# Designing a Minibinder for YbeY

The target was endoribonuclease YbeY from Bacillus anthracis.

Target sequence: MSLLIDFIDETEEVKEEYVNLIREILGKAAQMEKIEDGAELSVTFVDNERIREINRDYRDKDQPTDVISFAMEEMGEGEMEIVGVEMPRMLGDLIISIPRAKEQAEEYGHSFDRELGFLALHGFLHLLGYDHMTEEDEKEMFGRQKEILEAFGLGR

Starting binder sequence: MKVEVDITAIDKETGEKVYKTFTFDVDDKEDRDDFRKLLYSKPYRKYRGIAKYLFYLWRKLRRER

Structure prediction before any mutation:
């Protein structure tokens, strides 16, 4: 068992084929990043109003966006630790705006599945810590994204 | 489906144990949103471990339902 992804589609318009594509893309990414078996994350598909609410309520940014990544931070000062339970590694949560993905696909001249796959992969790499980088590290991240997308015939 | 879960948590800095019982509904997206807020919002940082487990259970039980 490699990567477990809980998909939650609040738009009710994301076809199963897109969910399966994201599962495969992120599974490949997890393998390449050497993520241990049994790690979990969630992916929630929402509209622009909902992602704006989430951005405002959790990050104090009252604006829509295309993807939000909630990375599971390491335990910090003063946190409480649950005892007597076993949990898988929780990577975090991705929130993706479907209308924004469609809009960007048209804007960039890409298929919707390519844009959706890119947003999911981009958000996933941010969960893994690729977001606090020098310009050099940012190039490495984009190179990794390109490599993975090309493996699924979604390069460019 | 309503779920009741008992937890034991320890404050890592003080060693104090806390025993709490939580209830949630796997059919209630507001419970998911509450756990997500507790998990990722800065004011609730102390309770992230508890929120993490409750959110995990909410997802797991919904998936298995």

All structures were predicted, and each mutation's effect was inferred from the modelled interface rather than measured.

## 1. Binder positions 18 and 49

The first variant put isoleucine in place of both Val18 and Gly49. It came out slightly ahead of the starting design in the prediction and became the incumbent, the design on which further mutations were made.

In the binder's second helix, Gly49 had only grazed the target, whereas Ile49 packed against target Met80, Ile82 and Met87. Position 18 lay against target Met80 either way, so better coverage of this hydrophobic patch by Ile49 was a plausible, though unisolated, cause.

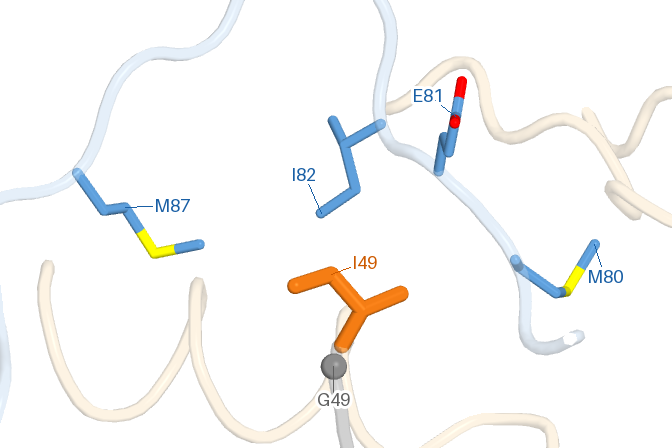
Isoleucine (new, orange) in place of binder Gly49 (old, gray), with target Met80, Ile82 and Met87 (blue). Each close-up shows one of several predicted models, with close polar atoms joined by dashes; the description keeps to bonds found in a majority of the models.

## 2. Binder positions 39, 41 and 45

With valine in place of Leu39 and lysine in place of both Ser41 and Arg45, computed binding went up. All three mutations were kept.

Loop residue Ser41 had lacked a stable partner, but the longer lysine lay against target Asp57 and Tyr58 and hydrogen-bonded to the Asp57 backbone, which may have helped. Val39 retained target Met72 but lost Met75, while position 45 stayed at the fringe of the interface.

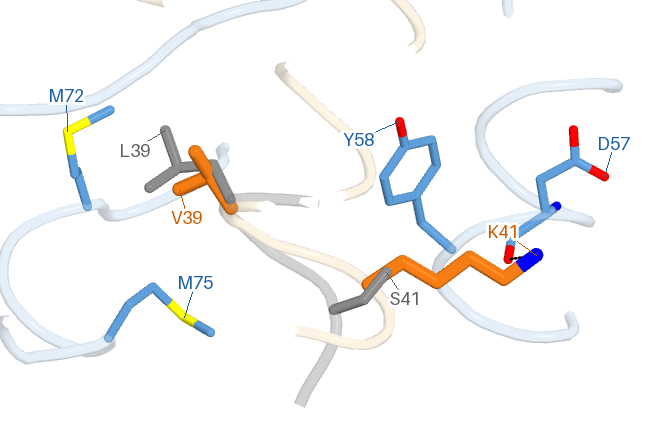
Valine in place of binder Leu39 and lysine in place of Ser41, with target Asp57, Tyr58, Met72 and Met75.

## 3. Binder positions 32, 49 and 53

This variant carried valine in place of Arg32, glycine in place of Ile49 and leucine in place of Tyr53. It fell far behind the incumbent in the prediction.

Val32 gave up a salt bridge to target Glu10, Gly49 surrendered most of the packing around target Met80, Ile82 and Met87, and Leu53 no longer reached target Val85. Every side chain had shrunk, and each loss could have contributed.

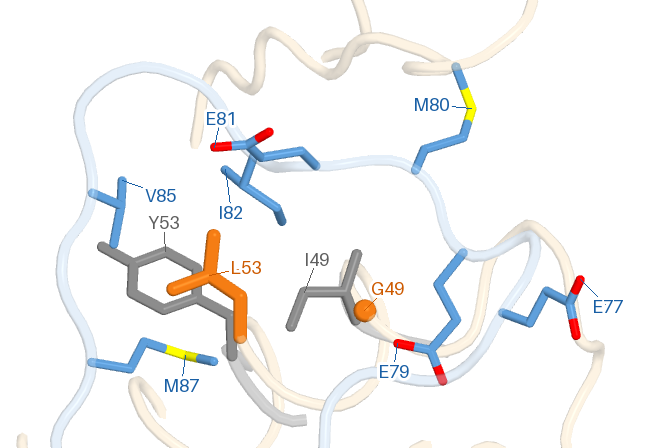
Glycine in place of binder Ile49 and leucine in place of Tyr53, with target Met80, Ile82, Val85 and Met87.

## 4. Binder positions 8 and 40

Methionine in place of Thr8, together with tryptophan in place of Tyr40, was predicted to be harmful.

Position 8 kept its backbone hydrogen bond to target Val83. In the first helix, Tyr40 had hydrogen-bonded to target Asp93 and the backbone of Phe70. Tryptophan kept the Asp93 bond and reached target Ile54 and Ile95, but lost the Phe70 bond and the packing against Met72 and Met75. Tyrosine's hydroxyl may have suited this partly polar site better than a larger ring.

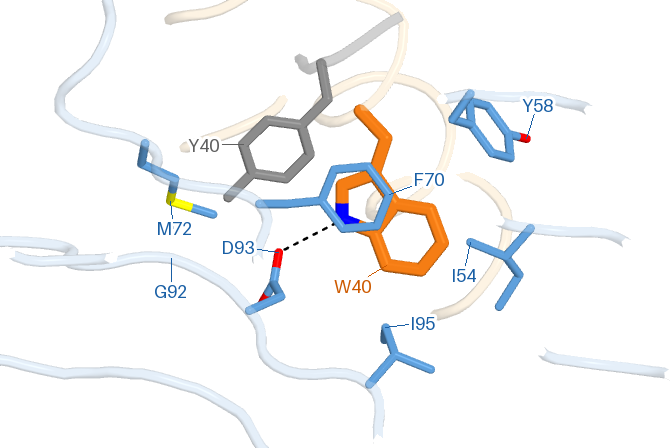
Tryptophan in place of binder Tyr40, with target Ile54, Tyr58, Phe70, Met72, Asp93 and Ile95.

## 5. Binder positions 29, 37 and 56

Next came histidine in place of Lys29, valine in place of Lys37 and isoleucine in place of Tyr56. Computed binding dropped sharply.

In the incumbent, Lys29 had touched target Glu10, Lys37 had met target Tyr58, and Tyr56 had covered target Met87, Pro88 and Met90. The variant could not be placed reliably on the target, so no new contacts were available to explain the drop.

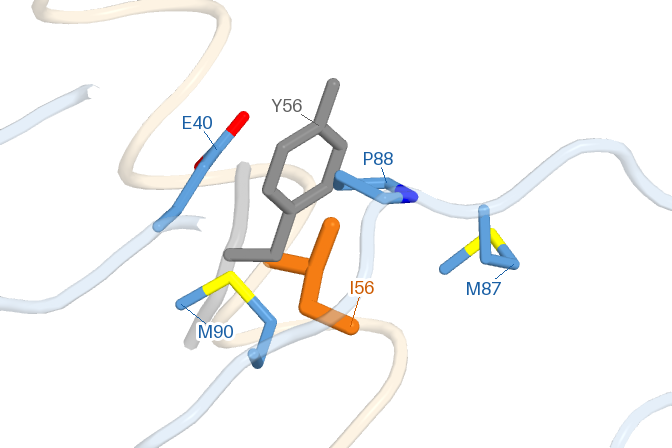
Isoleucine in place of binder Tyr56, with target Glu40, Met87, Pro88 and Met90.

## 6. Binder positions 13, 30 and 38

Lysine in place of both Glu13 and Glu30, with glycine in place of Leu38, was predicted to be helpful. This variant became the incumbent.

None of these positions made a lasting target contact before or after. Nearby, however, binder Lys12 gained a salt bridge to target Glu77. A more positive binder may have complemented the acidic target, although direct contacts did not explain the gain.

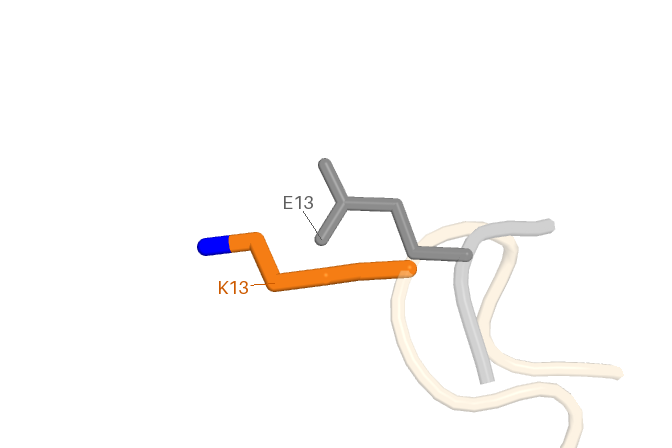
Lysine in place of binder Glu13, with no target residue near enough to draw.

## 7. Binder positions 13 and 46

Tyrosine in place of Lys13 and histidine in place of Lys46 left computed binding essentially unchanged, and the incumbent stayed.

Tyr13 only brushed target Glu79. His46 gained a hydrogen bond to that glutamate but lost lysine's packing against target Met80, and binder Lys12 lost its salt bridge. These gains and losses in the loops may have cancelled.

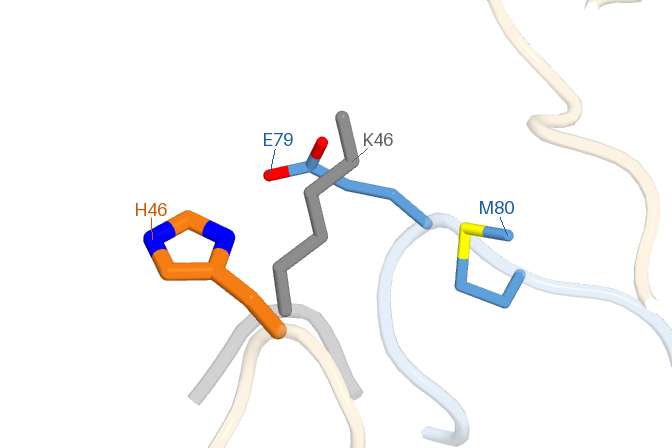
Histidine in place of binder Lys46, with target Glu79 and Met80.

## 8. Binder positions 11 and 59

A variant with glycine in place of Asp11 and glutamate in place of Arg59 came out far behind in the prediction.

From the second helix, Arg59 had formed salt bridges with target Asp6 and Glu40 and a hydrogen bond to the Leu41 backbone. Glutamate kept none of these, and the binder shifted. Repulsion between acids was a likely contributor, though Gly11 also loosened contact with target Met80.

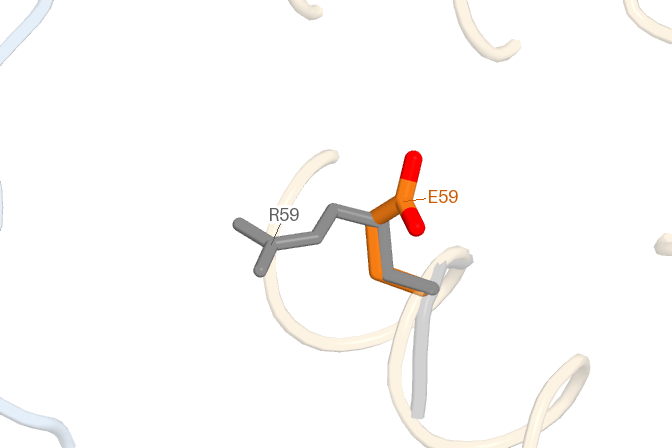
Glutamate in place of binder Arg59, with the old binder laid onto the new pose and no target residue near enough to draw.

## 9. Binder positions 2, 33 and 53

Computed binding went down steeply with glutamate in place of both Lys2 and Asp33 and leucine in place of Tyr53.

Position 2 remained outside the interface. Glu33 preserved the salt bridge to target Arg50 but approached the like-charged target Glu10. Leu53 again held target Ile82 and Met87 while losing Val85, suggesting that this patch needed the ring's reach, although neither leucine variant tested that alone.

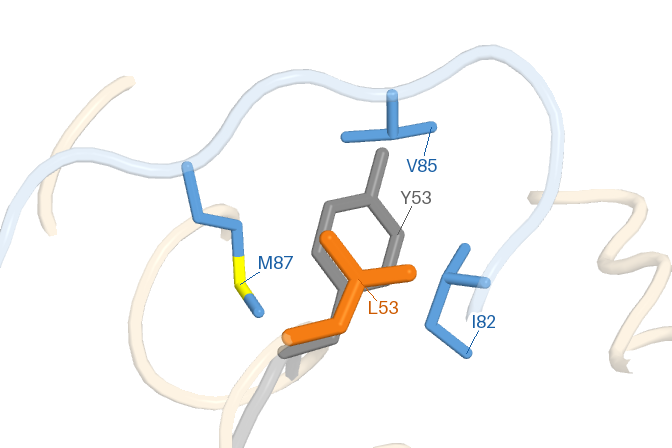
Leucine in place of binder Tyr53, with target Ile82, Val85 and Met87.

## 10. Binder positions 8, 12 and 40

This variant had isoleucine in place of both Thr8 and Tyr40, and tyrosine in place of Lys12. The prediction put it behind the incumbent.

Ile40 still packed against target Tyr58, Phe70 and Met72, but its nonpolar side chain could not replace tyrosine's hydrogen bonds. Tyr12 lost lysine's polar contacts with the target loop from Glu77 to Glu79 and touched only Glu81. Either loss might have mattered, while position 8 kept its contacts.

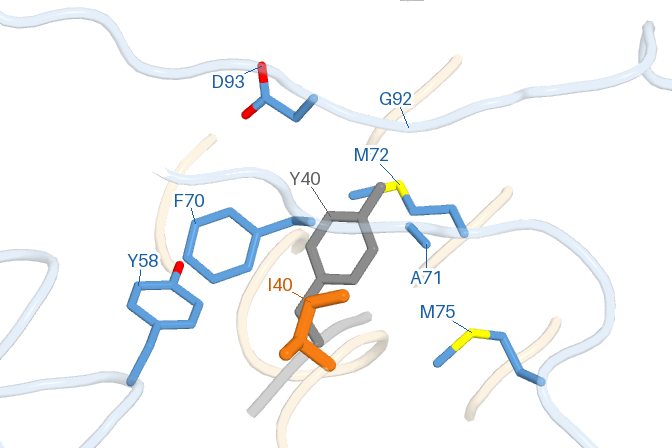
Isoleucine in place of binder Tyr40, with target Tyr58, Phe70, Met72 and Asp93.

## 11. Binder positions 18 and 37

Threonine in place of Ile18 and arginine in place of Lys37 were together predicted to be harmless, but brought no gain and were not kept.

Thr18 drew back from target Met80 at little apparent cost. Arg37 packed against target Tyr58 as lysine had, and its hydrogen bond there used the binder's backbone, which probably made the exchange easy to tolerate.

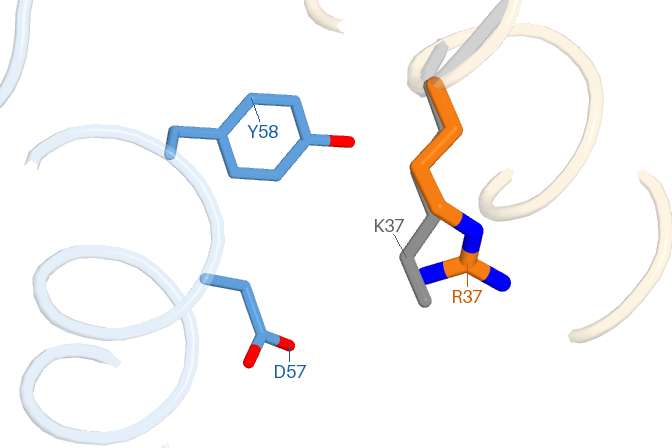
Arginine in place of binder Lys37, with target Asp57 and Tyr58.

## 12. Binder positions 11, 59 and 63

With arginine in place of Asp11, lysine in place of Arg59 and histidine in place of Arg63, computed binding fell a long way.

Lys59 retained the salt bridges to target Asp6 and Glu40 but lost the Leu41 backbone bond. His63 lost arginine's bridges to the same acids and its packing against target Leu4. Position 11 traded target Met80 for Gly78, and the binder moved. Keeping a positive charge at position 59 was apparently insufficient in this combination.

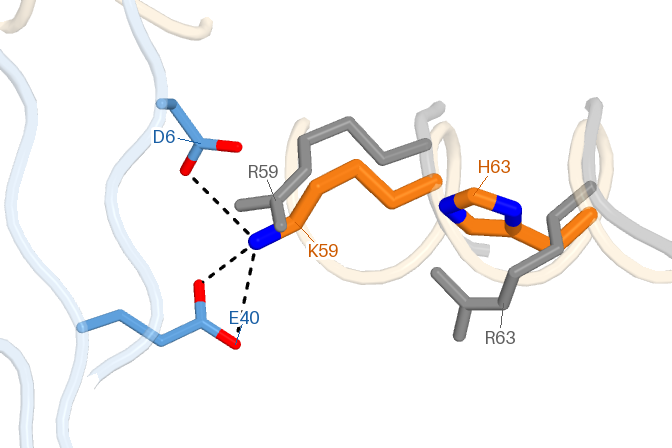
Lysine in place of binder Arg59 and histidine in place of Arg63, with target Asp6 and Glu40 and the old binder laid onto the new pose.

## 13. Binder positions 48, 52 and 63

The combination of valine in place of Arg48, alanine in place of Lys52 and tryptophan in place of Arg63 was predicted to be very harmful.

Arg48 had hydrogen-bonded to the backbone of target Met75, Lys52 had lain against target Met72, Met87 and Met90, and Arg63 had paired with target Asp6 and Glu40. Their replacements made only glancing contacts. These long basic side chains probably supplied hydrocarbon packing as well as charge.

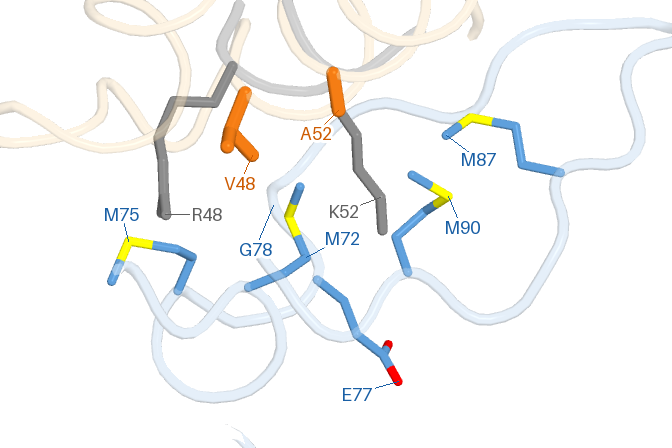
Alanine in place of binder Lys52 and valine in place of Arg48, with target Met72, Met75, Met87 and Met90.

## 14. Binder positions 9, 49 and 56

Histidine in place of Ala9, alanine in place of Ile49 and tryptophan in place of Tyr56 gave a variant far behind the incumbent in the prediction.

His9 added packing against target Met80 and Ile82, and Trp56 kept tyrosine's partners while hydrogen-bonding to target Glu40. However, the small Ala49 lost target Met80, and binder Lys12 lost its polar bonds to the target loop. Those losses may have outweighed the additions, but the contacts gave no clear explanation.

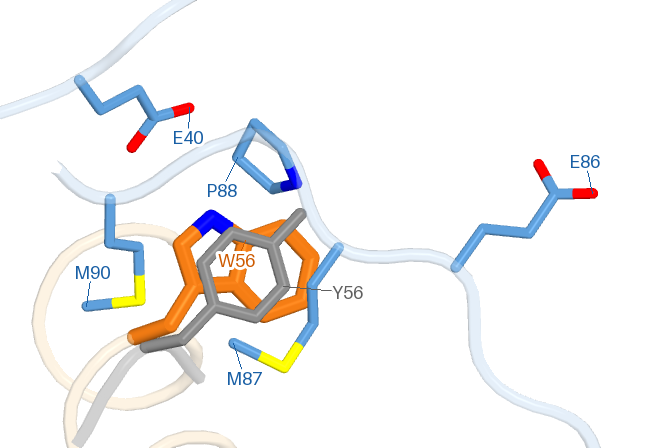
Tryptophan in place of binder Tyr56, with target Glu40, Met87, Pro88 and Met90.

## 15. Binder positions 11, 36 and 59

This variant put methionine in place of Asp11, leucine in place of Arg36 and asparagine in place of Arg59. Computed binding went down.

Met11 still met target Met80, while Leu36 lost most of arginine's packing against target Tyr58 and Phe70. The short, neutral Asn59 touched target Asp6 but could form no salt bridges, again consistent with a preference for arginine there.

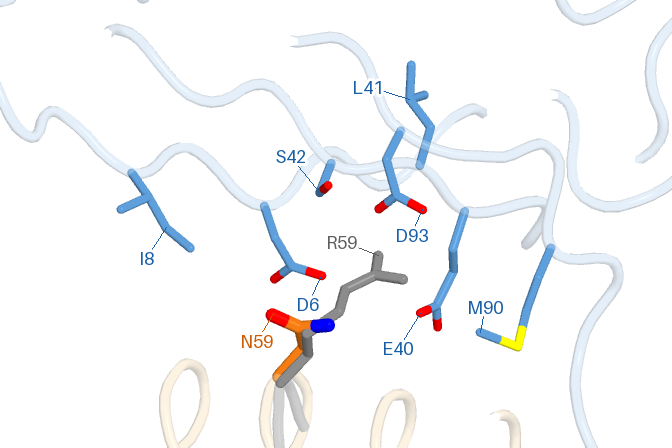
Asparagine in place of binder Arg59, with target Asp6, Glu40 and Leu41.

## 16. Binder positions 32 and 49

Proline in place of both Arg32 and Ile49 was predicted to be strongly harmful.

Pro32 lost the salt bridge to target Glu10, whereas Pro49 still packed against target Met80 and Ile82. Both positions lay in helices, so proline's rigid ring and missing amide hydrogen may also have strained the binder's backbone.

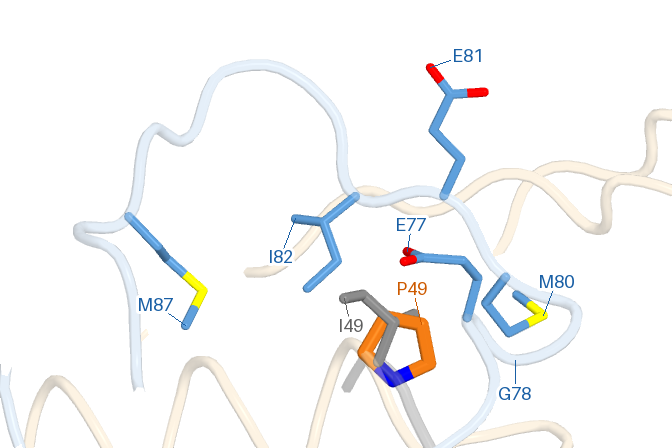
Proline in place of binder Ile49, with target Gly78, Met80 and Ile82.

## What YbeY wants from a binder

The best design was variant 6, carrying Lys13, Ile18, Lys30, Gly38, Val39, Lys41, Lys45 and Ile49. It came out far ahead of the start in the prediction, with moderate confidence in its modelled interface.

Final binder sequence: MKVEVDITAIDKKTGEKIYKTFTFDVDDKKDRDDFRKGVYKKPYKKYRIIAKYLFYLWRKLRRER

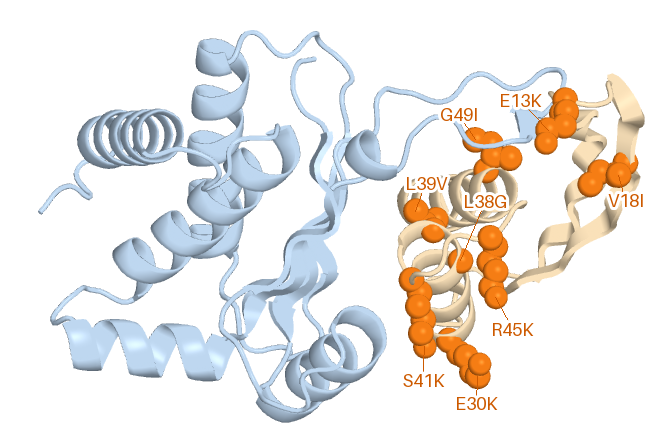
The final complex, with the target pale blue, the binder pale orange and side chains that differ from the start as orange spheres.

Because mutations came in groups, preferences at single positions remained inferences. The predictions favored binder Ile49 and Tyr53 over the hydrophobic patch around target Ile82, with Lys52 and Tyr56 against target Met87 and Met90. They favored tyrosine at binder position 40, combining packing with hydrogen bonds to target Phe70 and Asp93, and arginines at 59 and 63 facing target Asp6 and Glu40. The favored design also paired its first strand with the backbone of target Glu81 and Val83, and set Lys12, Arg32 and Lys41 against target Glu77, Glu10 and Tyr58, respectively.

The predictions disfavored variants that shortened these interface side chains, exchanged the tyrosines for aliphatic residues or tryptophan, put an acid at binder position 59, or introduced proline into the helices.